# Side-chain changes in a minibinder against a ferredoxin-type domain

The target, a 2Fe-2S ferredoxin-type domain-containing protein from Alphaproteobacteria: MKLLKLIINGRQHTKAVSPSMTLLDFLREELNLTGTKNGCDKGACGCCSVMIDGKPMLSCLLPAMEAEGTAITTIEGIAKGNELHPVQEAMIEMGAIQCGFCTPAMVINGVHMLAKNNNPGDDEVKECISATVCRCTGYNSIEKAMHLAASKMREAAHDGS

The starting 63-residue minibinder: GYQAVMEIIKDKNGILYLRMYDRDEESVMPVDEVLAQLKAMGMDDETIELYKKMWERYAERYN

Structure prediction before any mutation:
Amino acid sequence: MKLLKLIINGRQHTKAVSPSMTLLDFLREELNLTGTKNGCDKGACGCCSVMIDGKPMLSCLLPAMEAEGTAITTIEGIAKGNELHPVQEAMIEMGAIQCGFCTPAMVINGVHMLAKNNNPGDDEVKECISATVCRCTGYNSIEKAMHLAASKMREAAHDGS
Amino acid sequence: GYQAVMEIIKDKNGILYLRMYDRDEESVMPVDEVLAQLKAMGMDDETIELYKKMWERYAERYN
């Protein structure tokens, strides 16, 4: 067991962990941050995505202890207080949430894409959402949600002064 | 409940492997194959480099 110090969703956490514990299991079991889902056992589905230092990464492929010193954002940390992120709003508006299993990863990937480019083309959006296997929606509504979220962010940037 | 156990191990030739246990199931993949899968999923070069650094650091510490 070794003492691990992490910043998760803006809060510092200190917990004893074994060298073999995955970041996914640490988030879910030690911190009760269960919004990050276990969709497979091989890193193939993408449902375990979290943001690590601004980059979406698969938490099931990382030892928890190797994330020390990084800043982690899970789906629980995407909204600011009562204010949903435009990606979250758009997913709701487009009916892009069915079973909800892929949704946290889709939001994480969408937030990352739109932070880099708030006017993505169709190919960029399709690449973004294809990183996560979703069997419930068929991707069409998620694609529409990403374009709507981009539009919301462009409107905010243009008018927000 | 179920918890996956993971290790990054190095063989006698210096090749790194990602080893995952889940109960009686074991999966062992060369790190290069996992990186290829991540690239195919759309991970950019910076993200791929971060996986490599984390796995190499783990292997150094525990081998």

The site centered on the target's largely nonpolar stretch from Met57 to Pro63, bordered by the Pro19 to Thr22 loop and by charged residues such as Lys42, Lys55 and Glu66. The binder covered it with two helices and the edge of its first strand. All structures and effects on binding described here were computed predictions, not measurements.

Each variant was built on the running best, initially the starting design, and compared with it. Every change was in the binder.

## Helix 2 and strand 1

When p.Leu50Arg was introduced in helix 2, predicted binding stayed about level. Leucine had rested against target Met57. Arginine kept that contact, reached target Lys55, and hydrogen-bonded to the backbone of target Ile52 and Asp53. Binder Asp44, however, lost its salt bridge to target Lys116. The extra polar contacts brought no net benefit, and Leu50 stayed.

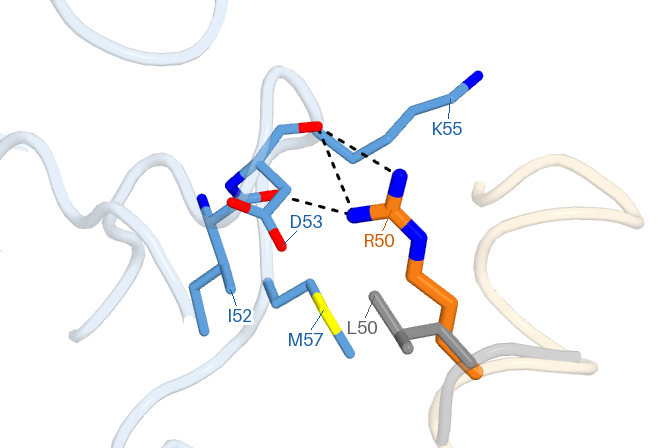
Close-up of p.Leu50Arg near target Ile52, Asp53, Lys55 and Met57, with the old side chain gray, the new one orange and target residues blue. The close-ups each come from a single predicted structure, whose polar contacts are dashed; the text counts only contacts that most of the models share.

The p.Met6Val variant, altered in strand 1, was predicted to associate more readily than the running best. Like methionine, valine made a backbone-to-backbone hydrogen bond with target Ser20 and touched target Thr22, Leu61, Leu62 and Pro63. Binder Glu7 now met target Ser20, and binder Met20 met target Lys42 and Leu61, although binder Gln37 lost a hydrogen bond to target Gly43. Compact, β-branched valine suits strands and may have seated this one more snugly. The variant became the running best.

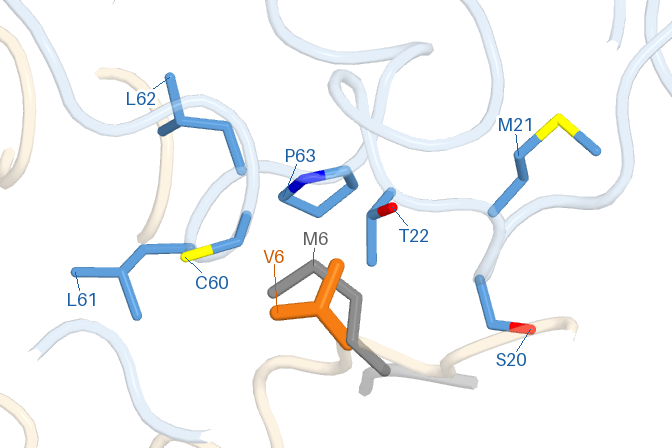
Close-up of p.Met6Val among target Ser20, Thr22, Leu61, Leu62 and Pro63.

## Around the target's Leu58 and Leu61

Together, p.Glu7Gln, p.Leu38Trp and p.Arg61Lys lowered predicted affinity sharply. In helix 1, Trp38 kept leucine's contacts with target Leu58 and Leu61 and added a backbone hydrogen bond to target Gly43, but binder Met43 lost hold of target Leu58. Binder Gln7 only grazed target Ser20, while binder Lys61 preserved the salt bridge to target Glu66. The bulky indole may have crowded its neighbors, though no single change could be blamed. All three were dropped.

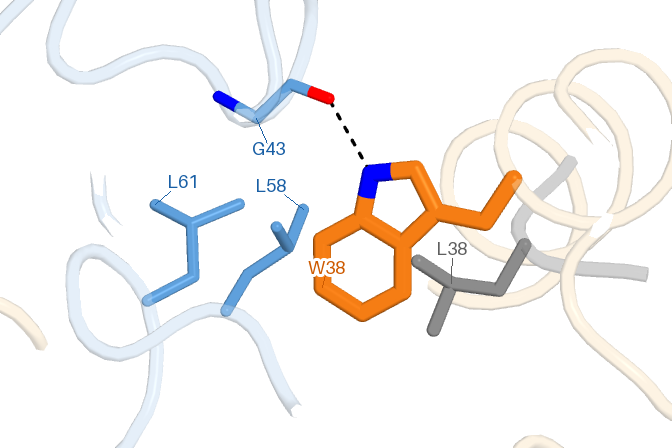
Close-up of p.Leu38Trp beside target Gly43, Leu58 and Leu61.

The takeaway for p.Tyr51Phe, in helix 2, was that modelled binding deteriorated. Phenylalanine still lay against target Met57, Leu61 and Leu62 and also touched target Leu58, but it lacked the hydroxyl that had hydrogen-bonded to that residue's backbone. Other contacts shifted too, yet this bond was the likeliest loss, since a covered backbone group needs a polar partner. Tyr51 was retained.

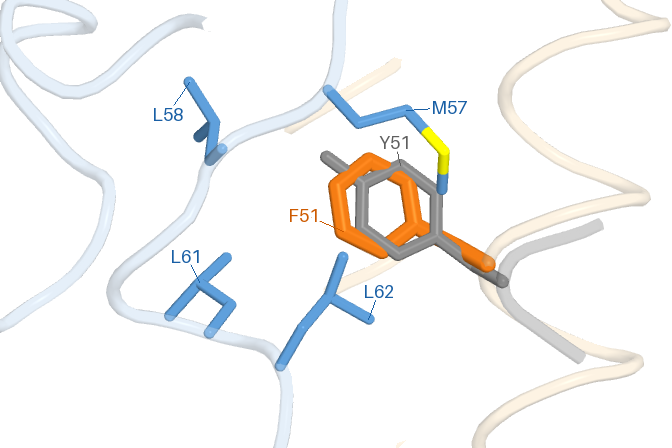
Close-up of p.Tyr51Phe against target Met57, Leu58, Leu61 and Leu62.

After p.Leu38Met, the computed affinity for the target was lower. Leucine had engaged both target Leu58 and Leu61, whereas methionine merely brushed Leu61, and binder Met43 again parted from target Leu58. Being nonpolar was apparently not enough without leucine's branched shape, and the change was discarded.

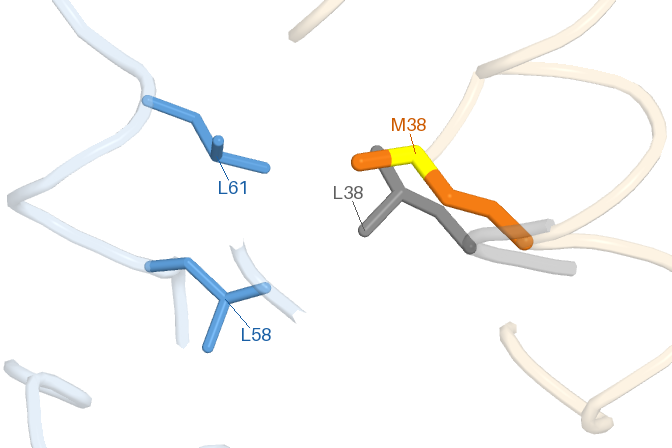
Close-up of p.Leu38Met facing target Leu58 and Leu61.

Swapped into the running best, p.Leu38Ala severely impaired predicted binding. The binder could not be placed reliably on the target, so no new contacts could be read. A lone methyl group was probably too short to reach the two target leucines. Alanine was not kept.

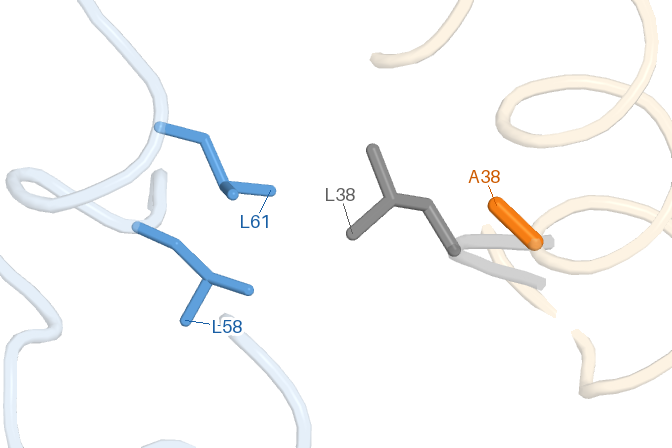
Close-up of p.Leu38Ala with target Leu58 and Leu61.

Introducing p.Leu38Gln gave much looser modelled binding. Glutamine hydrogen-bonded to the backbone of target Gly43 but gave up both target leucines. Binder Met43 also lost target Leu58, and binder Tyr51 and Trp55 lost target Leu62. An amide seemed a poor substitute within this oily cluster, so Leu38 remained.

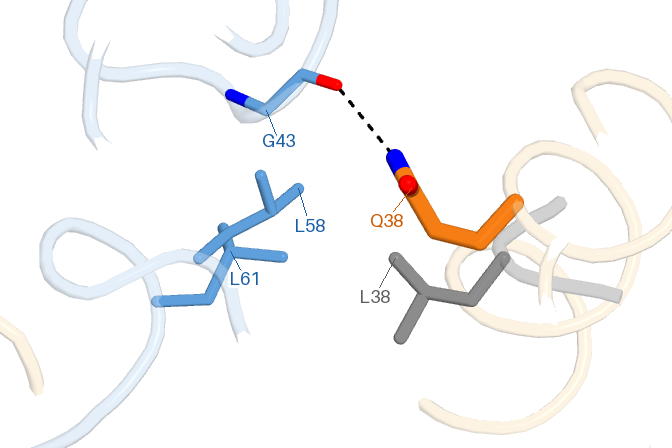
Close-up of p.Leu38Gln near target Gly43, Leu58 and Leu61.

## The N-terminal segment and the Ser20 loop

A variant carrying p.Gln3His, p.Val5Glu and p.Gln37Arg was expected to associate more readily than the running best. In the binder's opening loop, Gln3 had skimmed target Met21 and Asp25, whereas His3 leaned on target Glu29. Binder Glu5 touched target Ser20 as valine had, and neither side chain at binder position 37, in helix 1, held a consistent contact. Binder Arg23 lost a salt bridge to target Asp41. These contacts did not explain the gain or single out its source. All three changes entered the running best.

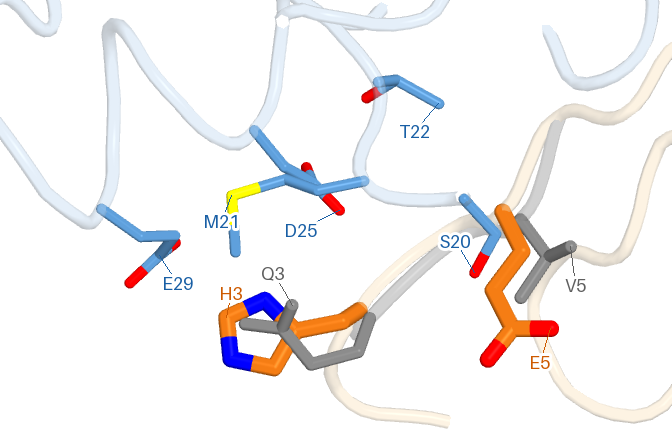
Close-up of p.Val5Glu and p.Gln3His alongside target Ser20, Met21, Asp25 and Glu29.

The combination of p.Glu5Asn, p.Val6Thr and p.Glu7Gln greatly reduced predicted affinity. Binder Asn5 added a hydrogen bond to target Ser20, while Gln7 drew back from it. Binder Thr6 kept its backbone bond but lost target Leu61 and Leu62. Threonine resembles valine with a hydroxyl in place of a methyl, so polarity in a nonpolar niche was a plausible cause, though not an isolated one. The set was rejected.

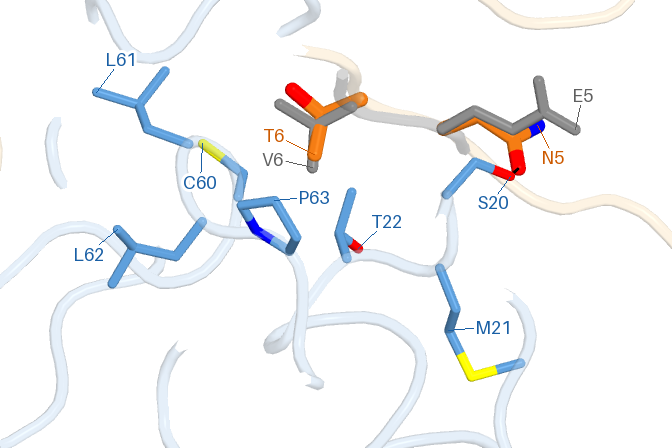
Close-up of p.Val6Thr and p.Glu5Asn with target Ser20, Thr22, Leu61, Leu62 and Pro63.

For p.Val6Ser with p.Glu46Asp and p.Leu50Ile, the upshot was a steep decline in computed binding. Binder Ser6 gained a hydrogen bond to the backbone of target Leu61, but of valine's packing partners it kept only Pro63, which binder Ile8 no longer reached. In helix 2, the shorter Asp46 scarcely met target Lys55, while Ile50 touched both that lysine and target Met57. Lost nonpolar contact at position 6 was again a suspect, and none of the changes was kept.

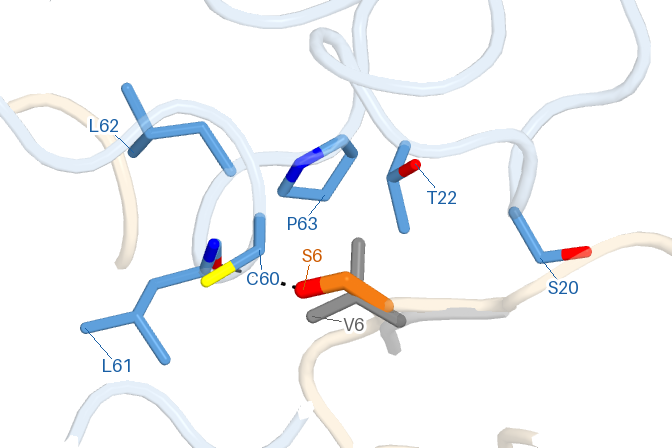
Close-up of p.Val6Ser among target Ser20, Thr22, Leu61, Leu62 and Pro63.

After p.Glu5Val, p.Val6Pro and p.Met54Phe, predicted affinity was far lower. Proline has no backbone NH to donate, and binder Pro6 touched only target Leu61. Binder Val5 took over the backbone bond to target Ser20 and the contacts with target Thr22 and Pro63, suggesting that the strand had slipped by one residue. In helix 2, Phe54 traded target Ala67 for Met57. The slip may have done the damage, but the changes were not separated, and all were set aside.

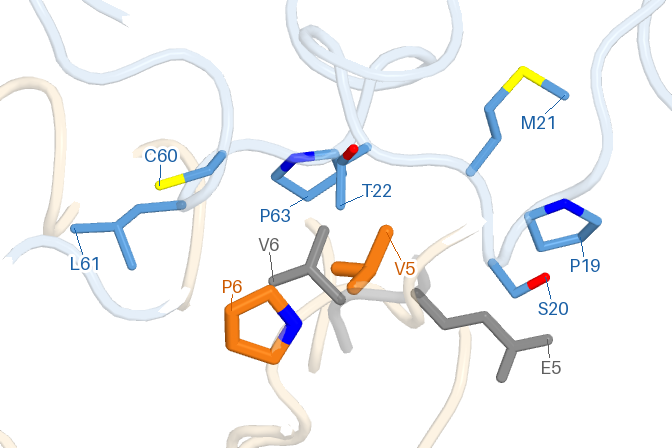
Close-up of p.Val6Pro and p.Glu5Val beside target Ser20, Met21, Thr22, Leu61 and Pro63.

Placed alone in the running best, p.Glu5Thr left modelled binding essentially unaltered. Threonine lay against target Ser20 just as glutamate had, suggesting that this strand position needed no negative charge. Glu5 stayed.

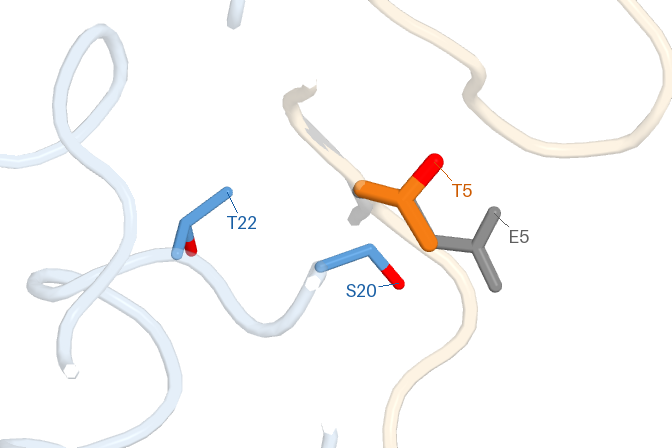
Close-up of p.Glu5Thr next to target Ser20 and Thr22.

## Helix 2 and the rim of the site

With p.Tyr58Trp introduced in helix 2, predicted binding was tighter. Tryptophan reproduced tyrosine's hydrogen bond to the backbone of target Pro19 and its contacts with target Pro19, Pro63, Met65 and Glu66. Elsewhere, binder His3 gained target Met21 and binder Met54 lost target Ala67. The larger ring presumably covered the same surface more fully while still offering a hydrogen-bond donor. This variant became the running best.

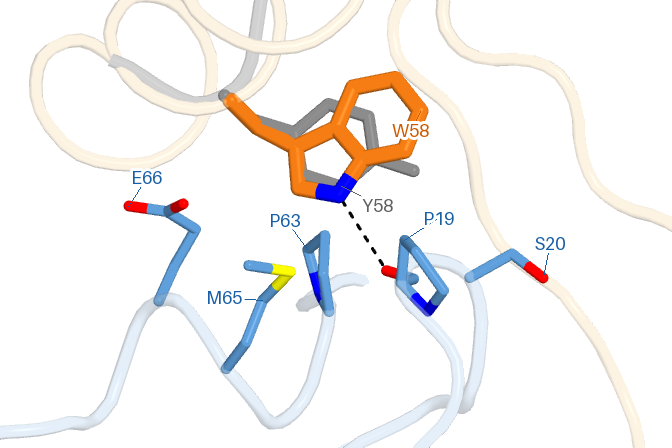
Close-up of p.Tyr58Trp against target Pro19, Pro63, Met65 and Glu66.

The p.Asp44Glu variant, changed in the loop between the helices, was expected to associate about as readily as the running best. The longer acid kept the salt bridge to target Lys116 and added a hydrogen bond to target His112. Such bonds often gain little at an interface's edge, where water competes for them. Asp44 was retained.

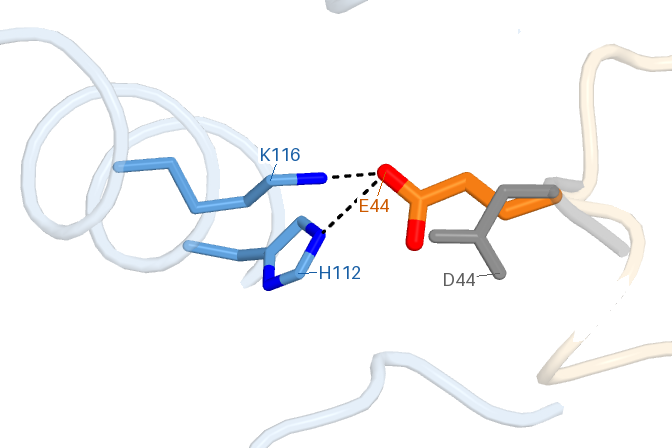
Close-up of p.Asp44Glu near target His112 and Lys116.

Near the end of helix 2, p.Arg61Leu kept computed affinity roughly unchanged. Arginine had touched target Met65 while sitting close to the positive target Lys2. Leucine removed that potential repulsion but only skimmed target Met65 and Glu66. The effects may have cancelled, or both been small, and the change was not adopted.

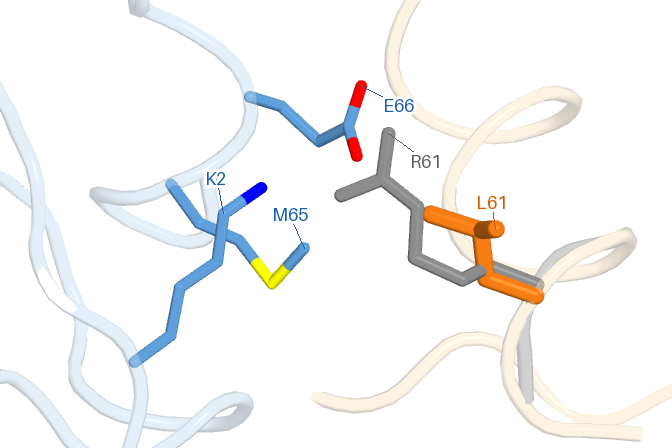
Close-up of p.Arg61Leu with target Lys2, Met65 and Glu66.

The takeaway for p.Ser27Thr, in strand 3, was that predicted binding held about steady. Serine had rested on target Lys42, which threonine hardly reached. Binder His3 lost target Met21, and binder Met20 lost target Leu61. These contacts seemed to contribute little, and Ser27 stayed.

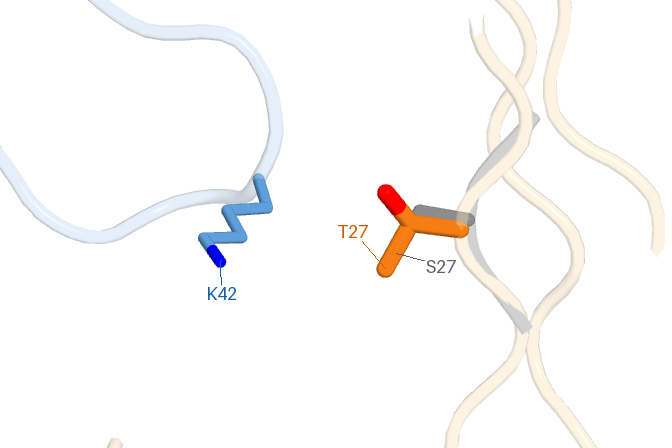
Close-up of p.Ser27Thr beside target Lys42.

After p.Arg61Gln, modelled affinity was about the same. Neutral glutamine made only glancing contact with target Lys2 and Met65, and binder Glu25 gained a salt bridge to target Lys42. With charged, nonpolar and polar side chains performing alike, binder position 61 looked permissive. Arginine remained.

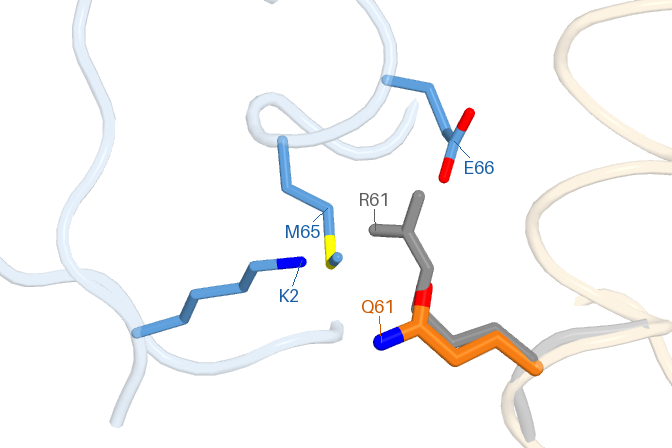
Close-up of p.Arg61Gln near target Lys2, Met65 and Glu66.

## The helices and sheet over the Lys55 to Leu62 stretch

Swapped in together along helix 2, p.Glu46Asp, p.Thr47Ile and p.Tyr51His badly impaired predicted binding. Binder Asp46 formed a salt bridge with target Lys55, and Ile47 moved from target Met57 to Lys55 and Pro56. Binder His51 kept the backbone bond to target Leu58 but lost target Leu61 and Leu62, while binder Leu38 lost both its leucine partners. The nonpolar center appeared to have opened, though no one change could be held responsible. None was carried forward.

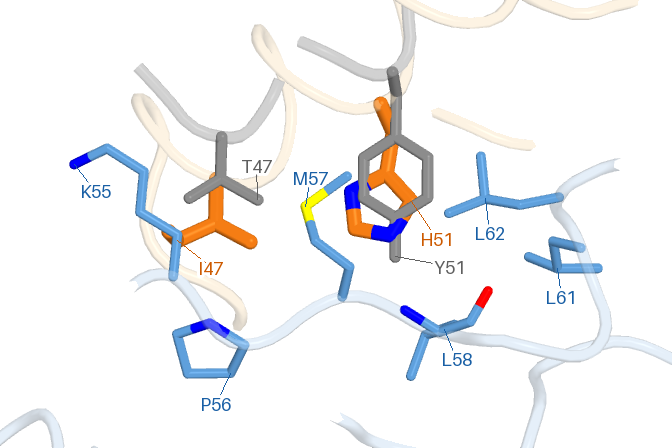
Close-up of p.Tyr51His and p.Thr47Ile along target Lys55, Pro56, Met57, Leu58, Leu61 and Leu62.

When p.Leu18Ile was introduced in strand 2, computed binding stayed much as it was. Leucine had only grazed target Leu61, and isoleucine made no lasting contact, so there was probably little to lose. Binder His3 and Trp55 also parted from target Met21 and Leu62, respectively. Leu18 was kept.

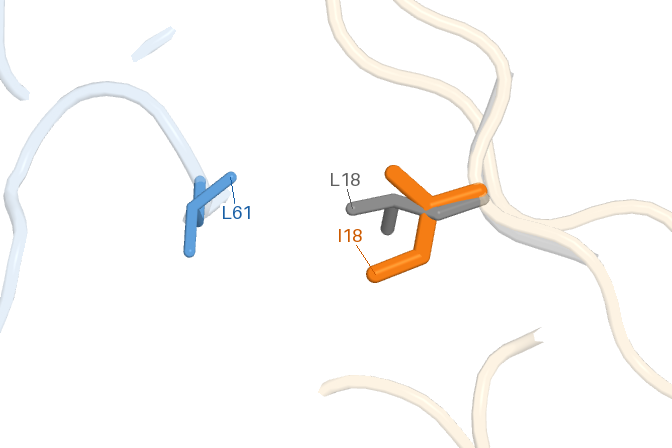
Close-up of p.Leu18Ile near target Leu61.

## The resulting complex

The best design overall carried p.Gln3His, p.Val5Glu, p.Met6Val, p.Gln37Arg and p.Tyr58Trp. It was predicted to bind far better than the starting design, and its interface was modelled with confidence.

Its sequence: GYHAEVEIIKDKNGILYLRMYDRDEESVMPVDEVLARLKAMGMDDETIELYKKMWERWAERYN

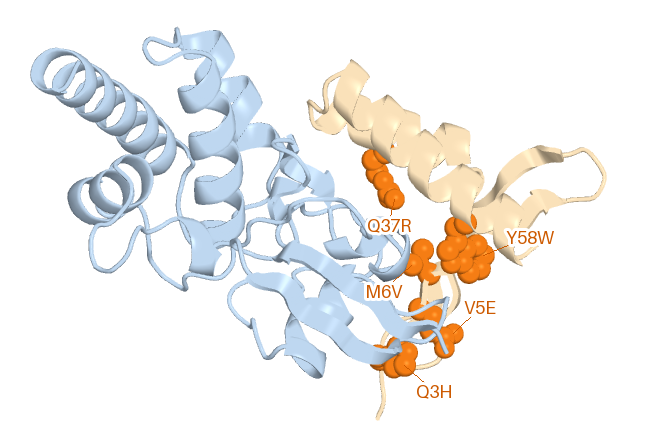
The whole final complex, with the target pale blue, the binder pale orange and side chains that differ from the start as orange spheres.

## What this target wants from a binder

The predictions favored close nonpolar cover of target Leu58, Leu61, Leu62 and Pro63, with binder positions 6, 38, 51 and 58 carrying the interface. Position 6 did best with a compact, nonpolar valine whose backbone paired with target Ser20. Position 38 called for leucine, spanning target Leu58 and Leu61. Positions 51 and 58 suited aromatic rings able to donate a hydrogen bond to the target backbone: tyrosine toward Leu58 and tryptophan toward Pro19. His3, Glu5 and Arg37 in the binder were favored as a group, while binder positions 5, 18, 27, 44, 50 and 61 tolerated the single changes tried.

The predictions argued against shrinking binder Leu38, unbranching it or making it polar, and against removing the hydroxyl of binder Tyr51. Less certainly, because these came with other changes, they disfavored tryptophan at binder position 38, histidine at 51, and a polar residue or proline at 6. Above all, they disfavored giving up central nonpolar contacts in exchange for an extra hydrogen bond or salt bridge.